# A minibinder against a bacterial antibiotic biosynthesis monooxygenase

The starting design was a helical minibinder of 90 residues, lying across a helix, a strand and neighboring loops of a bacterial antibiotic biosynthesis monooxygenase. Nothing was assayed; all structures and effects on binding were computed.

Target: MTVKIVIERTVKTDQQDELLLLLKQLRAHAIHQQGYIAGETLTSVDKPGTHLVISTWYSLKDWRAWENNPERRQISAKIEPLLATPSKVGVFVEPWAALPEGI

Starting design: NEEEEAALYAVVNAIKNKWDPEYARILLQRFYNVYRREMGGSGELSFEELQRLFDKLTPEEAAELEQAMEQGESFEEKLRLMLEFLEKKQ

Here is the predicted structure of the unmutated complex.
Amino acid sequence: MTVKIVIERTVKTDQQDELLLLLKQLRAHAIHQQGYIAGETLTSVDKPGTHLVISTWYSLKDWRAWENNPERRQISAKIEPLLATPSKVGVFVEPWAALPEGI
Amino acid sequence: NEEEEAALYAVVNAIKNKWDPEYARILLQRFYNVYRREMGGSGELSFEELQRLFDKLTPEEAAELEQAMEQGESFEEKLRLMLEFLEKKQ
């Protein structure tokens, strides 16, 4: 079951270039991980300094393996001080894939 | 670019590391989309032909393929080296 991971980050004033550099480093590692399928980085039109990273993984297990990866943790530790608020992480699946037995 | 190169290596890594066959097929489709865009016309291999070529590789041969691709400096060179390797393994 593929999953989509949605991570919202809001950067402190004057820290946007550093955040974007670190997001590129995260992506450069993620694209080689088992289970990685696709990703995109977006900037909010309505909320200055807010960024959205959407990634698609083959399974939740594969995402959790990447989430706990030491390289990811090291880069994330550099990202967190740049943020105005803690990162917001959502894990999503297609709604019809989550249907109970039989519709 | 970096994502196009990643698509090449993902197919190779799927074989080298014995990743799940369903996941490997998704990666092969992503590779094929990149391959078609680069080759651009008649004379290109079909998806099924490429699948058969990759299916013949052992994990050890996939590691050899990865090493061969490292000799290329660009996406285009890496793709050419990959195709030459696959042709020789028929």

At the binder's N-terminus, Glu2 and Ala6 rested against target Ile31, and Glu3 formed a salt bridge with target Arg27. Binder Trp19, Asp20, Glu22, Tyr23, Ile26 and Arg30, from a loop and helix 2, covered the target's Gln34–Ile37 segment and Tyr58. Each trial made replacements in the best design so far, called the template.

## Helix 2 and the target's backbone

Trial 1, Glu3Arg/Tyr23Phe/Arg30Leu, changed the partner of target Arg27 and two residues hydrogen-bonded to the target's Gly35–Ile37 backbone. Against the template, it was predicted to lose heavily on binding. No reliable pose emerged, perhaps because Arg3 faced a like charge while phenylalanine and leucine lack side-chain hydrogen-bond donors.

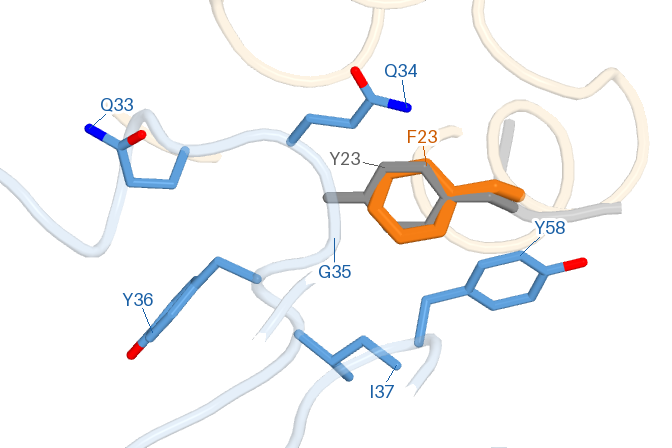
Tyr23Phe is overlaid on the template pose near target Gly35, Tyr36 and Tyr58, with the old side chain gray, the new one orange and target residues blue. Each close-up shows one of several predicted models, with close polar atoms joined by dashes; the text follows the consensus of the predictions, so the two can differ.

Trial 2, Asn13Arg/Tyr23Lys/Ser42Ile, altered two residues without steady contacts, plus the tyrosine lying against target Gln34–Tyr36 and Tyr58. With these in place, predicted binding fell sharply. The binder's placement became uncertain; flexible, charged lysine probably substituted poorly for a flat ring.

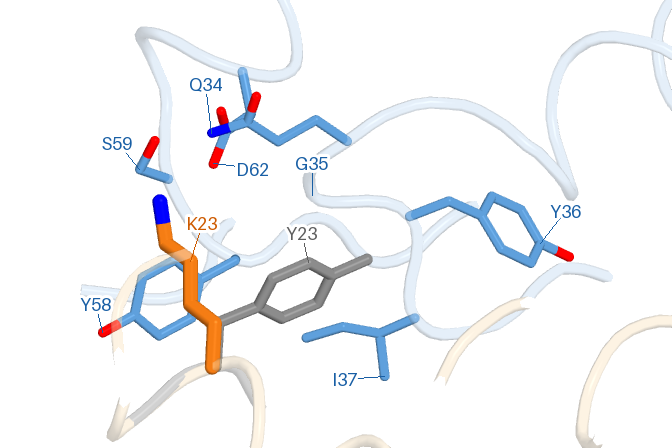
Tyr23Lys is overlaid near target Gln34, Tyr58 and Asp62.

Trial 3, Trp19Asn/Tyr23Ser, replaced both aromatic residues touching target Gln34. When it was applied, modeled contact with the target weakened greatly. New contacts could not be assigned, but the short polar side chains plausibly left the target loop uncovered.

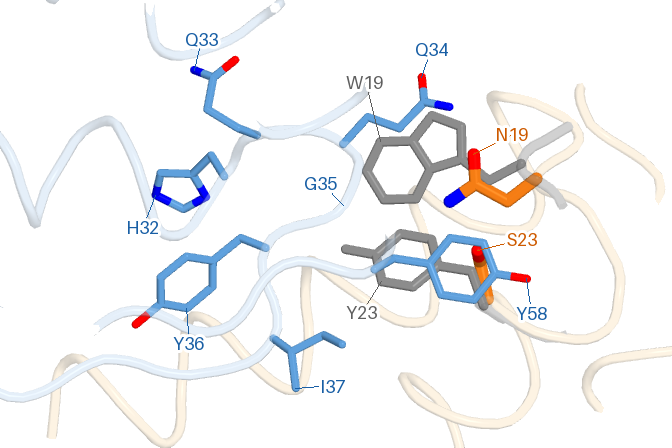
Trp19Asn/Tyr23Ser is overlaid beside target His32–Ile37 and Tyr58.

Trial 4, Asp20Val/Arg30Ile, changed residues hydrogen-bonded to target Tyr58 and the target Ile37 backbone, respectively. Predicted engagement by this variant waned markedly. Its pose was unresolved, possibly because neither hydrocarbon side chain could supply those bonds.

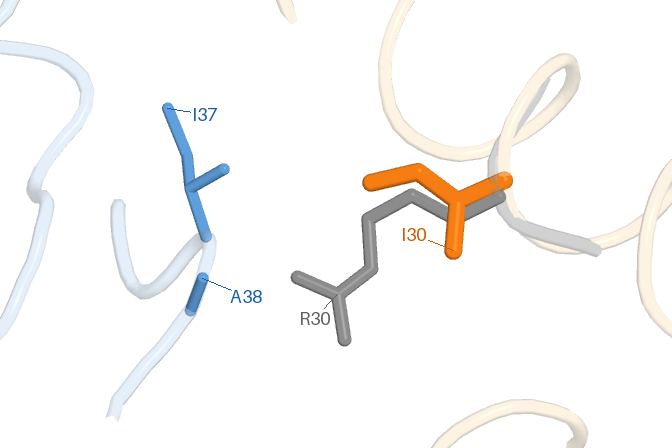
Arg30Ile is overlaid near target Ile37 and Ala38.

## The N-terminus and helix 1

Trial 5 was Asn1Gln/Glu2Asp/Ile26Glu. Binder Asn1 had no steady partner, Glu2 touched target Ile31, and Ile26 lay against target Ile37 and Tyr58. The binder bearing these replacements was predicted to engage the target far more tightly than the template did, and it became the new template.

The pose shifted. Binder Asp2 formed a salt bridge with target Arg27 and hydrogen bonds with target Tyr36 and the target Gly39 backbone. Binder Gln1 and Glu3 met target Ala38, while binder Glu5 touched target Ile31 and took over Glu3's salt bridge. Binder Glu26 only grazed target Tyr58, and binder Asp20 lost that contact. The short aspartate may have anchored the N-terminus against the target strand, although no replacement was tested alone.

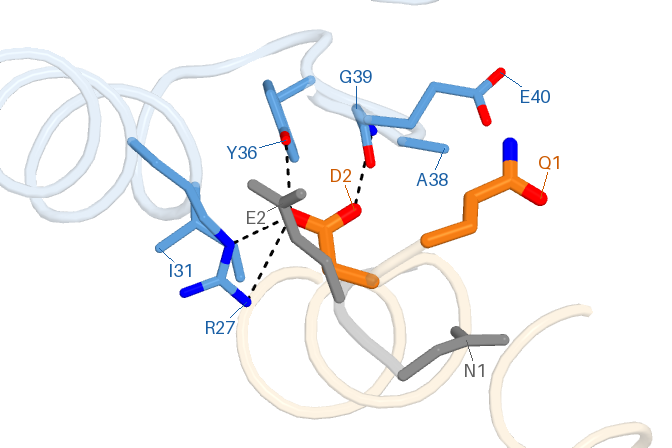
Asn1Gln/Glu2Asp is shown near target Arg27, Tyr36, Ala38 and Gly39, with the old binder laid onto the new pose.

Trial 6, Gln1Asn/Asp2Lys/Ala6Ser, altered the neighbor of target Ala38, the aspartate paired with target Arg27, and the alanine against target Ile31 and Tyr36. When it was modeled, the complex was strongly destabilized. No dependable arrangement remained; lysine may have repelled the arginine, and serine added polarity to a largely nonpolar contact.

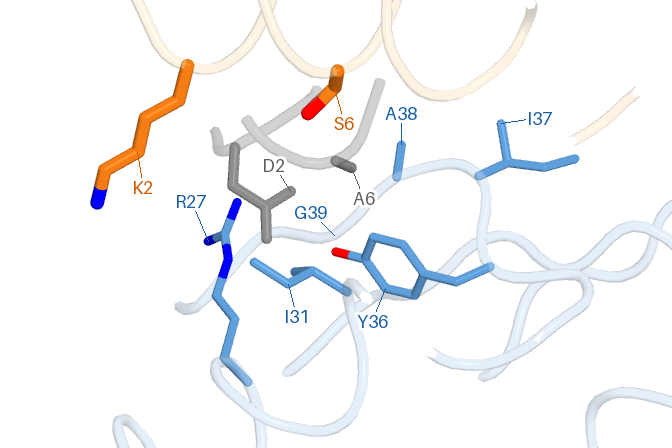
Asp2Lys/Ala6Ser is shown with target Arg27, Ile31 and Tyr36.

Trial 7, Glu5Asp/Trp19His, shortened an acid paired with target Arg27 and shrank the ring beside target Gln33 and Gln34. Against the template, it lost by a wide margin on predicted binding. Its contacts were uncertain, but both side chains may have fallen short of their partners.

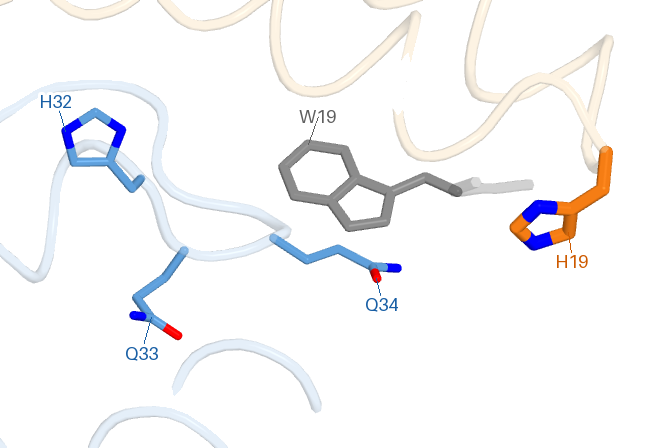
Trp19His is overlaid near target His32, Gln33 and Gln34.

Trial 8, Asp2Glu/Asn13Arg/Phe54Leu, changed the acid linking target Arg27, Tyr36 and Gly39, an asparagine now hydrogen-bonded to target His32, and a noncontacting helix 3 residue. With these in place, computed binding fell steeply. No clear pose formed. Glutamate kept the charge, but its extra length may have misaligned the hydrogen bonds.

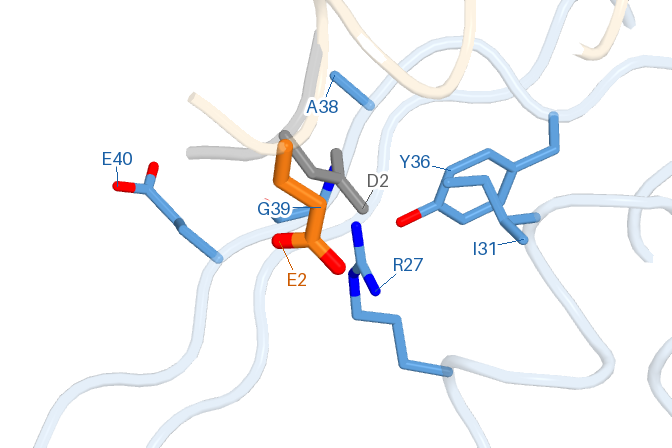
Asp2Glu is overlaid among target Arg27, Tyr36 and Gly39.

Trial 9, Glu5Arg/Glu26Lys/Glu66Asp, replaced acids that respectively paired with target Arg27, brushed target Tyr58 and hydrogen-bonded to target His32 from helix 4. When it was applied, predicted contact weakened severely. The binder could not be placed reliably, and repulsion between its Arg5 and target Arg27 was one plausible cause.

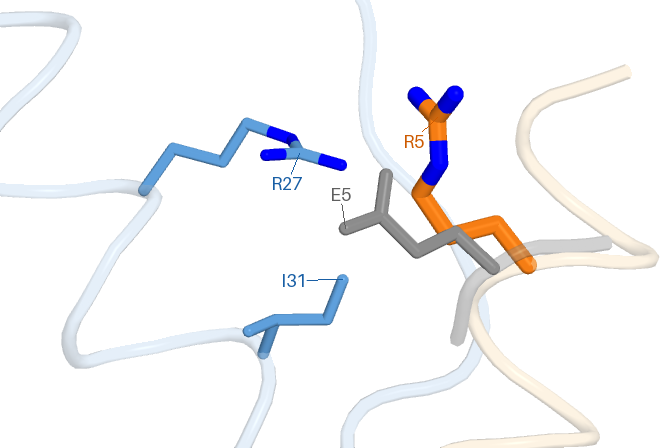
Glu5Arg is overlaid beside target Arg27 and Ile31.

## The aromatic contacts near target Gln34

Trial 10, Asn13Tyr/Tyr23Val, changed a partner of target His32 and the tyrosine spanning the target's Gly35 backbone and Tyr58. Modeled engagement by this variant waned drastically. Its geometry was undetermined; valine probably lacked the reach and hydroxyl of the residue it replaced.

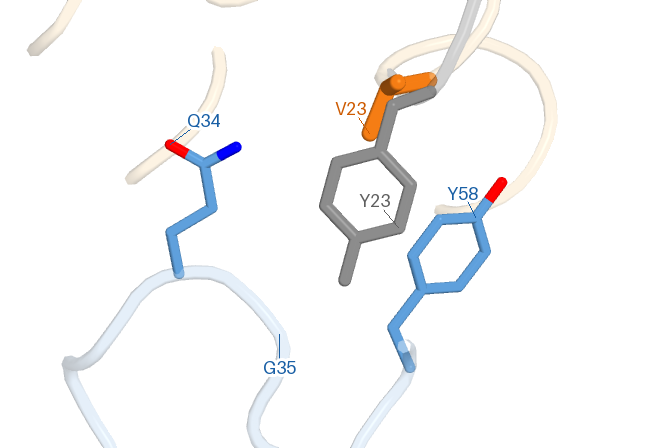
Tyr23Val is overlaid near target Gln34, Gly35 and Tyr58.

Trial 11, Trp19Gln/Tyr23Val, combined the same valine with replacement of the tryptophan covering target Gln33 and Gln34. This binder was expected to engage far less tightly than the template. It found no settled position. Glutamine can donate a hydrogen bond, but presumably could not replace tryptophan's broad surface.

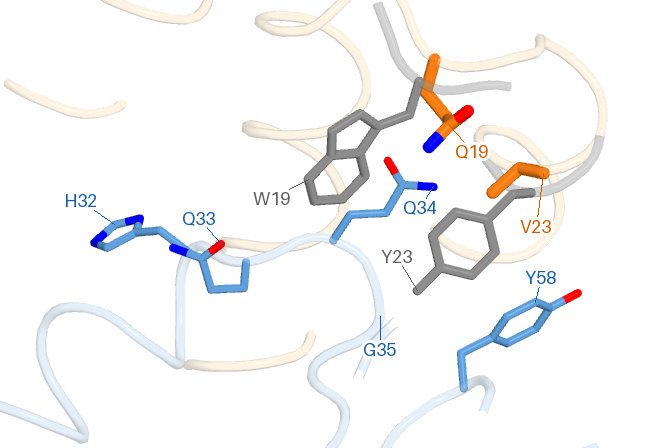
Trp19Gln/Tyr23Val is overlaid beside target Gln33, Gln34 and Tyr58.

## The interface rim and supporting helices

Trial 12, Gln1Gly/Glu3Lys/Glu70Arg, altered two neighbors of target Ala38 and a helix 4 residue skimming target His32. When it was modeled, the complex was greatly destabilized. No trustworthy pose resulted, possibly reflecting a looser terminus and added positive charge.

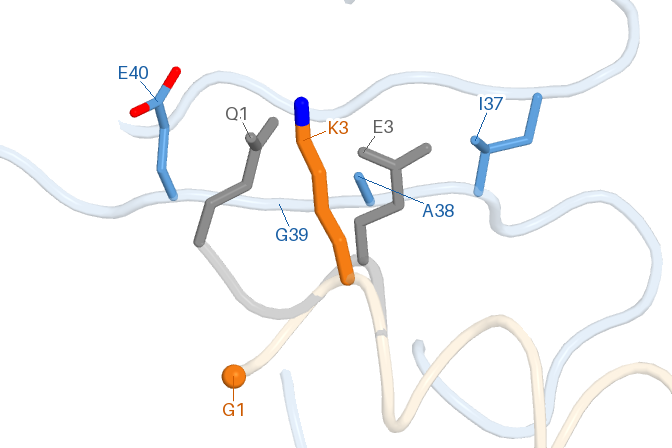
Gln1Gly/Glu3Lys is overlaid along target Ile37–Glu40.

Trial 13, Glu5Gln/Ala6Trp, changed a salt-bridge partner of target Arg27 and the alanine against target Ile31 and Tyr36. Against the template, it was predicted to lose badly on binding. New contacts were unresolved, but glutamine cannot form a salt bridge, and tryptophan was probably too bulky.

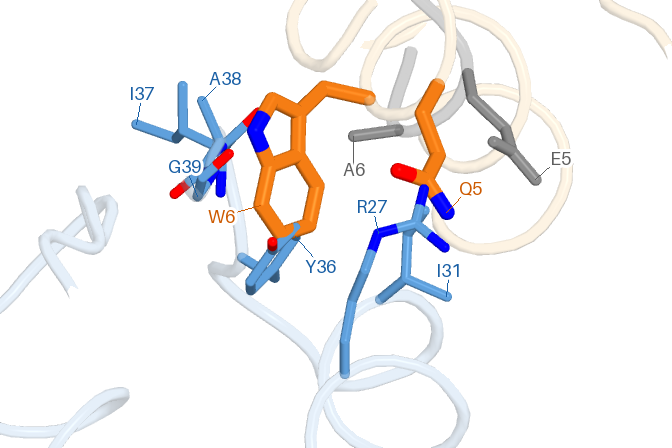
Glu5Gln/Ala6Trp is overlaid near target Arg27, Ile31 and Tyr36.

Trial 14, Lys18Gly/Gln67Glu, changed a loop residue and a helix 4 residue, neither in steady contact with the target. With both in place, predicted binding fell sharply. The pose became unreliable, which the contacts did not explain.

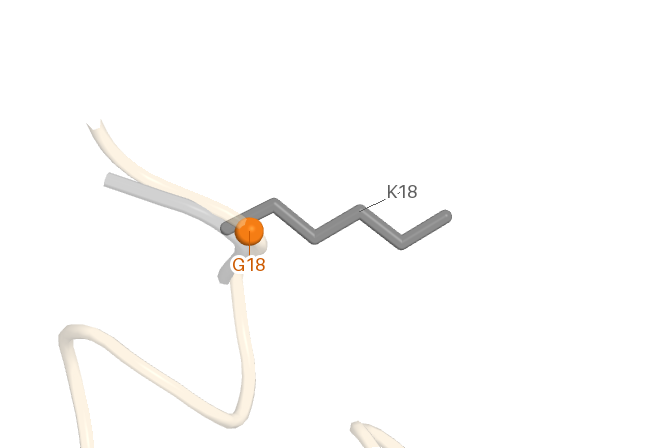
Lys18Gly is overlaid on the template pose, with no target residue close enough to draw.

Trial 15, Met39Tyr/Lys88Glu, altered residues in helices 2 and 5 that also lacked lasting target contacts. When it was applied, computed contact weakened greatly. No definite pose survived, and the interface offered no direct explanation.

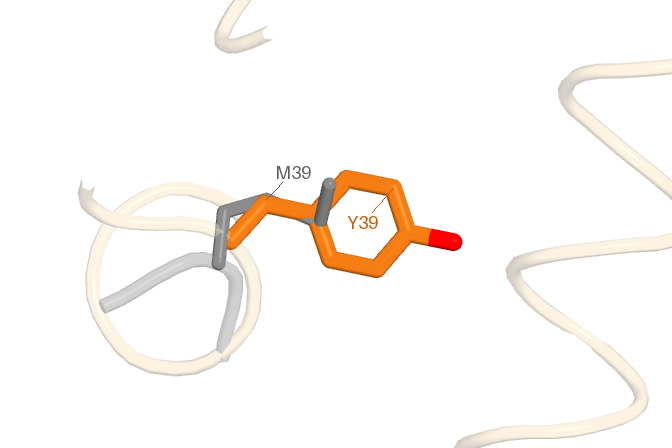
Met39Tyr is overlaid on the template pose, with no target residue in drawing range.

Trial 16, Asn13Asp/Glu70Phe, replaced one residue hydrogen-bonded to target His32 and another lightly touching it. Predicted engagement by this variant waned steeply. Placement was uncertain; losing the amide donor or adding a large ring may have disturbed the histidine's surroundings.

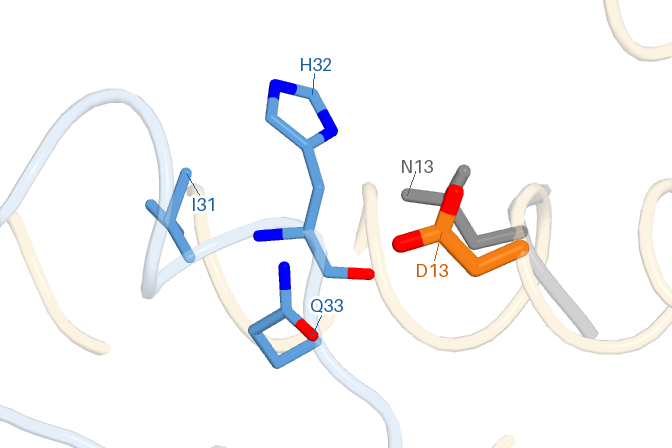
Asn13Asp is overlaid near target Ile31, His32 and Gln33.

Trial 17, Asp2Pro/Ala6Leu/Arg30Ala, changed the acid bound to target Arg27, Tyr36 and Gly39, the alanine beside target Ile31, and the arginine against target Ile37. This binder was predicted to engage much less tightly than the template. It had no credible pose. Proline lacks both a carboxylate and a backbone NH, so it probably dismantled the N-terminal network.

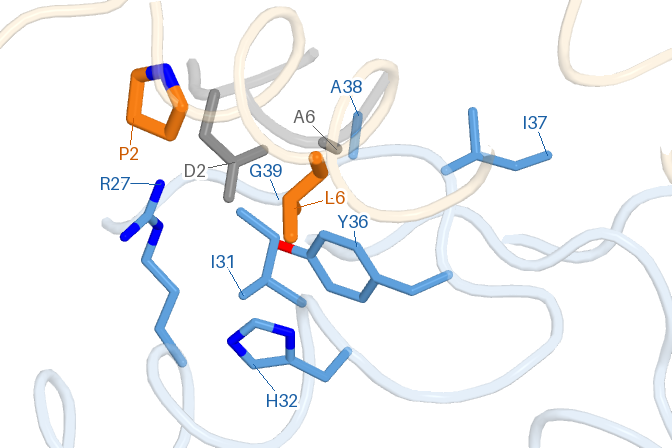
Asp2Pro/Ala6Leu is overlaid near target Arg27, Ile31, Tyr36 and Gly39.

Trial 18, Leu27Ala/Leu28Met, replaced adjacent helix 2 leucines that had no steady target partners. When it was modeled, the complex was stabilized, and the variant became the template. Neither new residue made steady target contact. However, binder Asp20 gained a backbone hydrogen bond to target Gln34, and binder Glu22 touched and hydrogen-bonded to target Tyr58, while binder Tyr23 lost its bond to the target Gly35 backbone. Repacking within the binder may have adjusted how helix 2 sat.

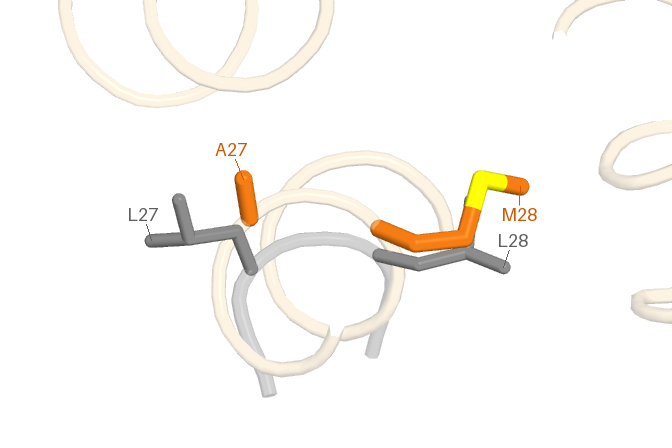
Leu27Ala/Leu28Met is shown, with no target residue near enough to draw.

## The interface as a whole

The best design came from trial 18 and carried Asn1Gln/Glu2Asp/Ile26Glu/Leu27Ala/Leu28Met. Its predicted binding was far better than the starting design's, and its interface was modeled with confidence.

Final design: QDEEEAALYAVVNAIKNKWDPEYAREAMQRFYNVYRREMGGSGELSFEELQRLFDKLTPEEAAELEQAMEQGESFEEKLRLMLEFLEKKQ

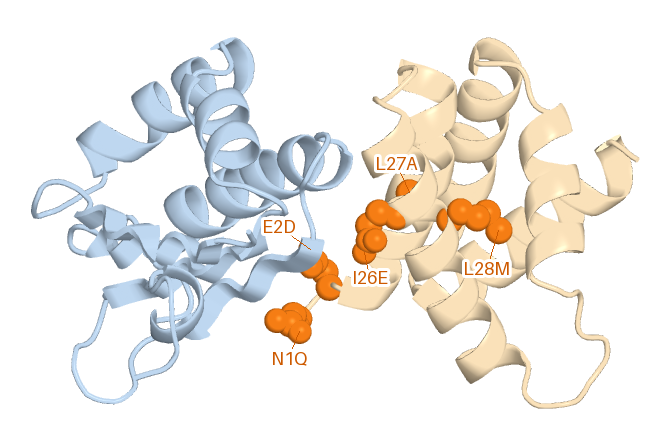
The final complex is shown with the target pale blue, the binder pale orange and side chains differing from the start as orange spheres.

For this target, the predictions favored an acidic binder N-terminus: a short carboxylate at position 2 joining target Arg27, Tyr36 and Gly39, and a longer one at position 5 also reaching that arginine. Small, nonpolar binder Ala6 fitted against target Ile31 and Tyr36. Target His32 was met by the ring of binder Tyr9 and by hydrogen bonds from binder Asn13 and Glu66.

Along the target loops, the predictions favored large aromatics flanked by polar groups. Binder Trp19 covered target Gln33 and Gln34, while binder Tyr23 lay against target Gln34, Gly35 and Tyr58 and hydrogen-bonded to target Asp62. Binder Glu22 bonded to target Tyr58, and the long binder Arg30 reached the backbone of target Tyr36 and Ile37.

The predictions disfavored positive charge near target Arg27, larger or polar side chains at binder position 6, and loss of binder Asn13, Trp19, Tyr23 or Arg30. These preferences remained inferences, because every trial combined replacements. Positions without direct contacts also called for care, since changing them moved predicted binding in both directions.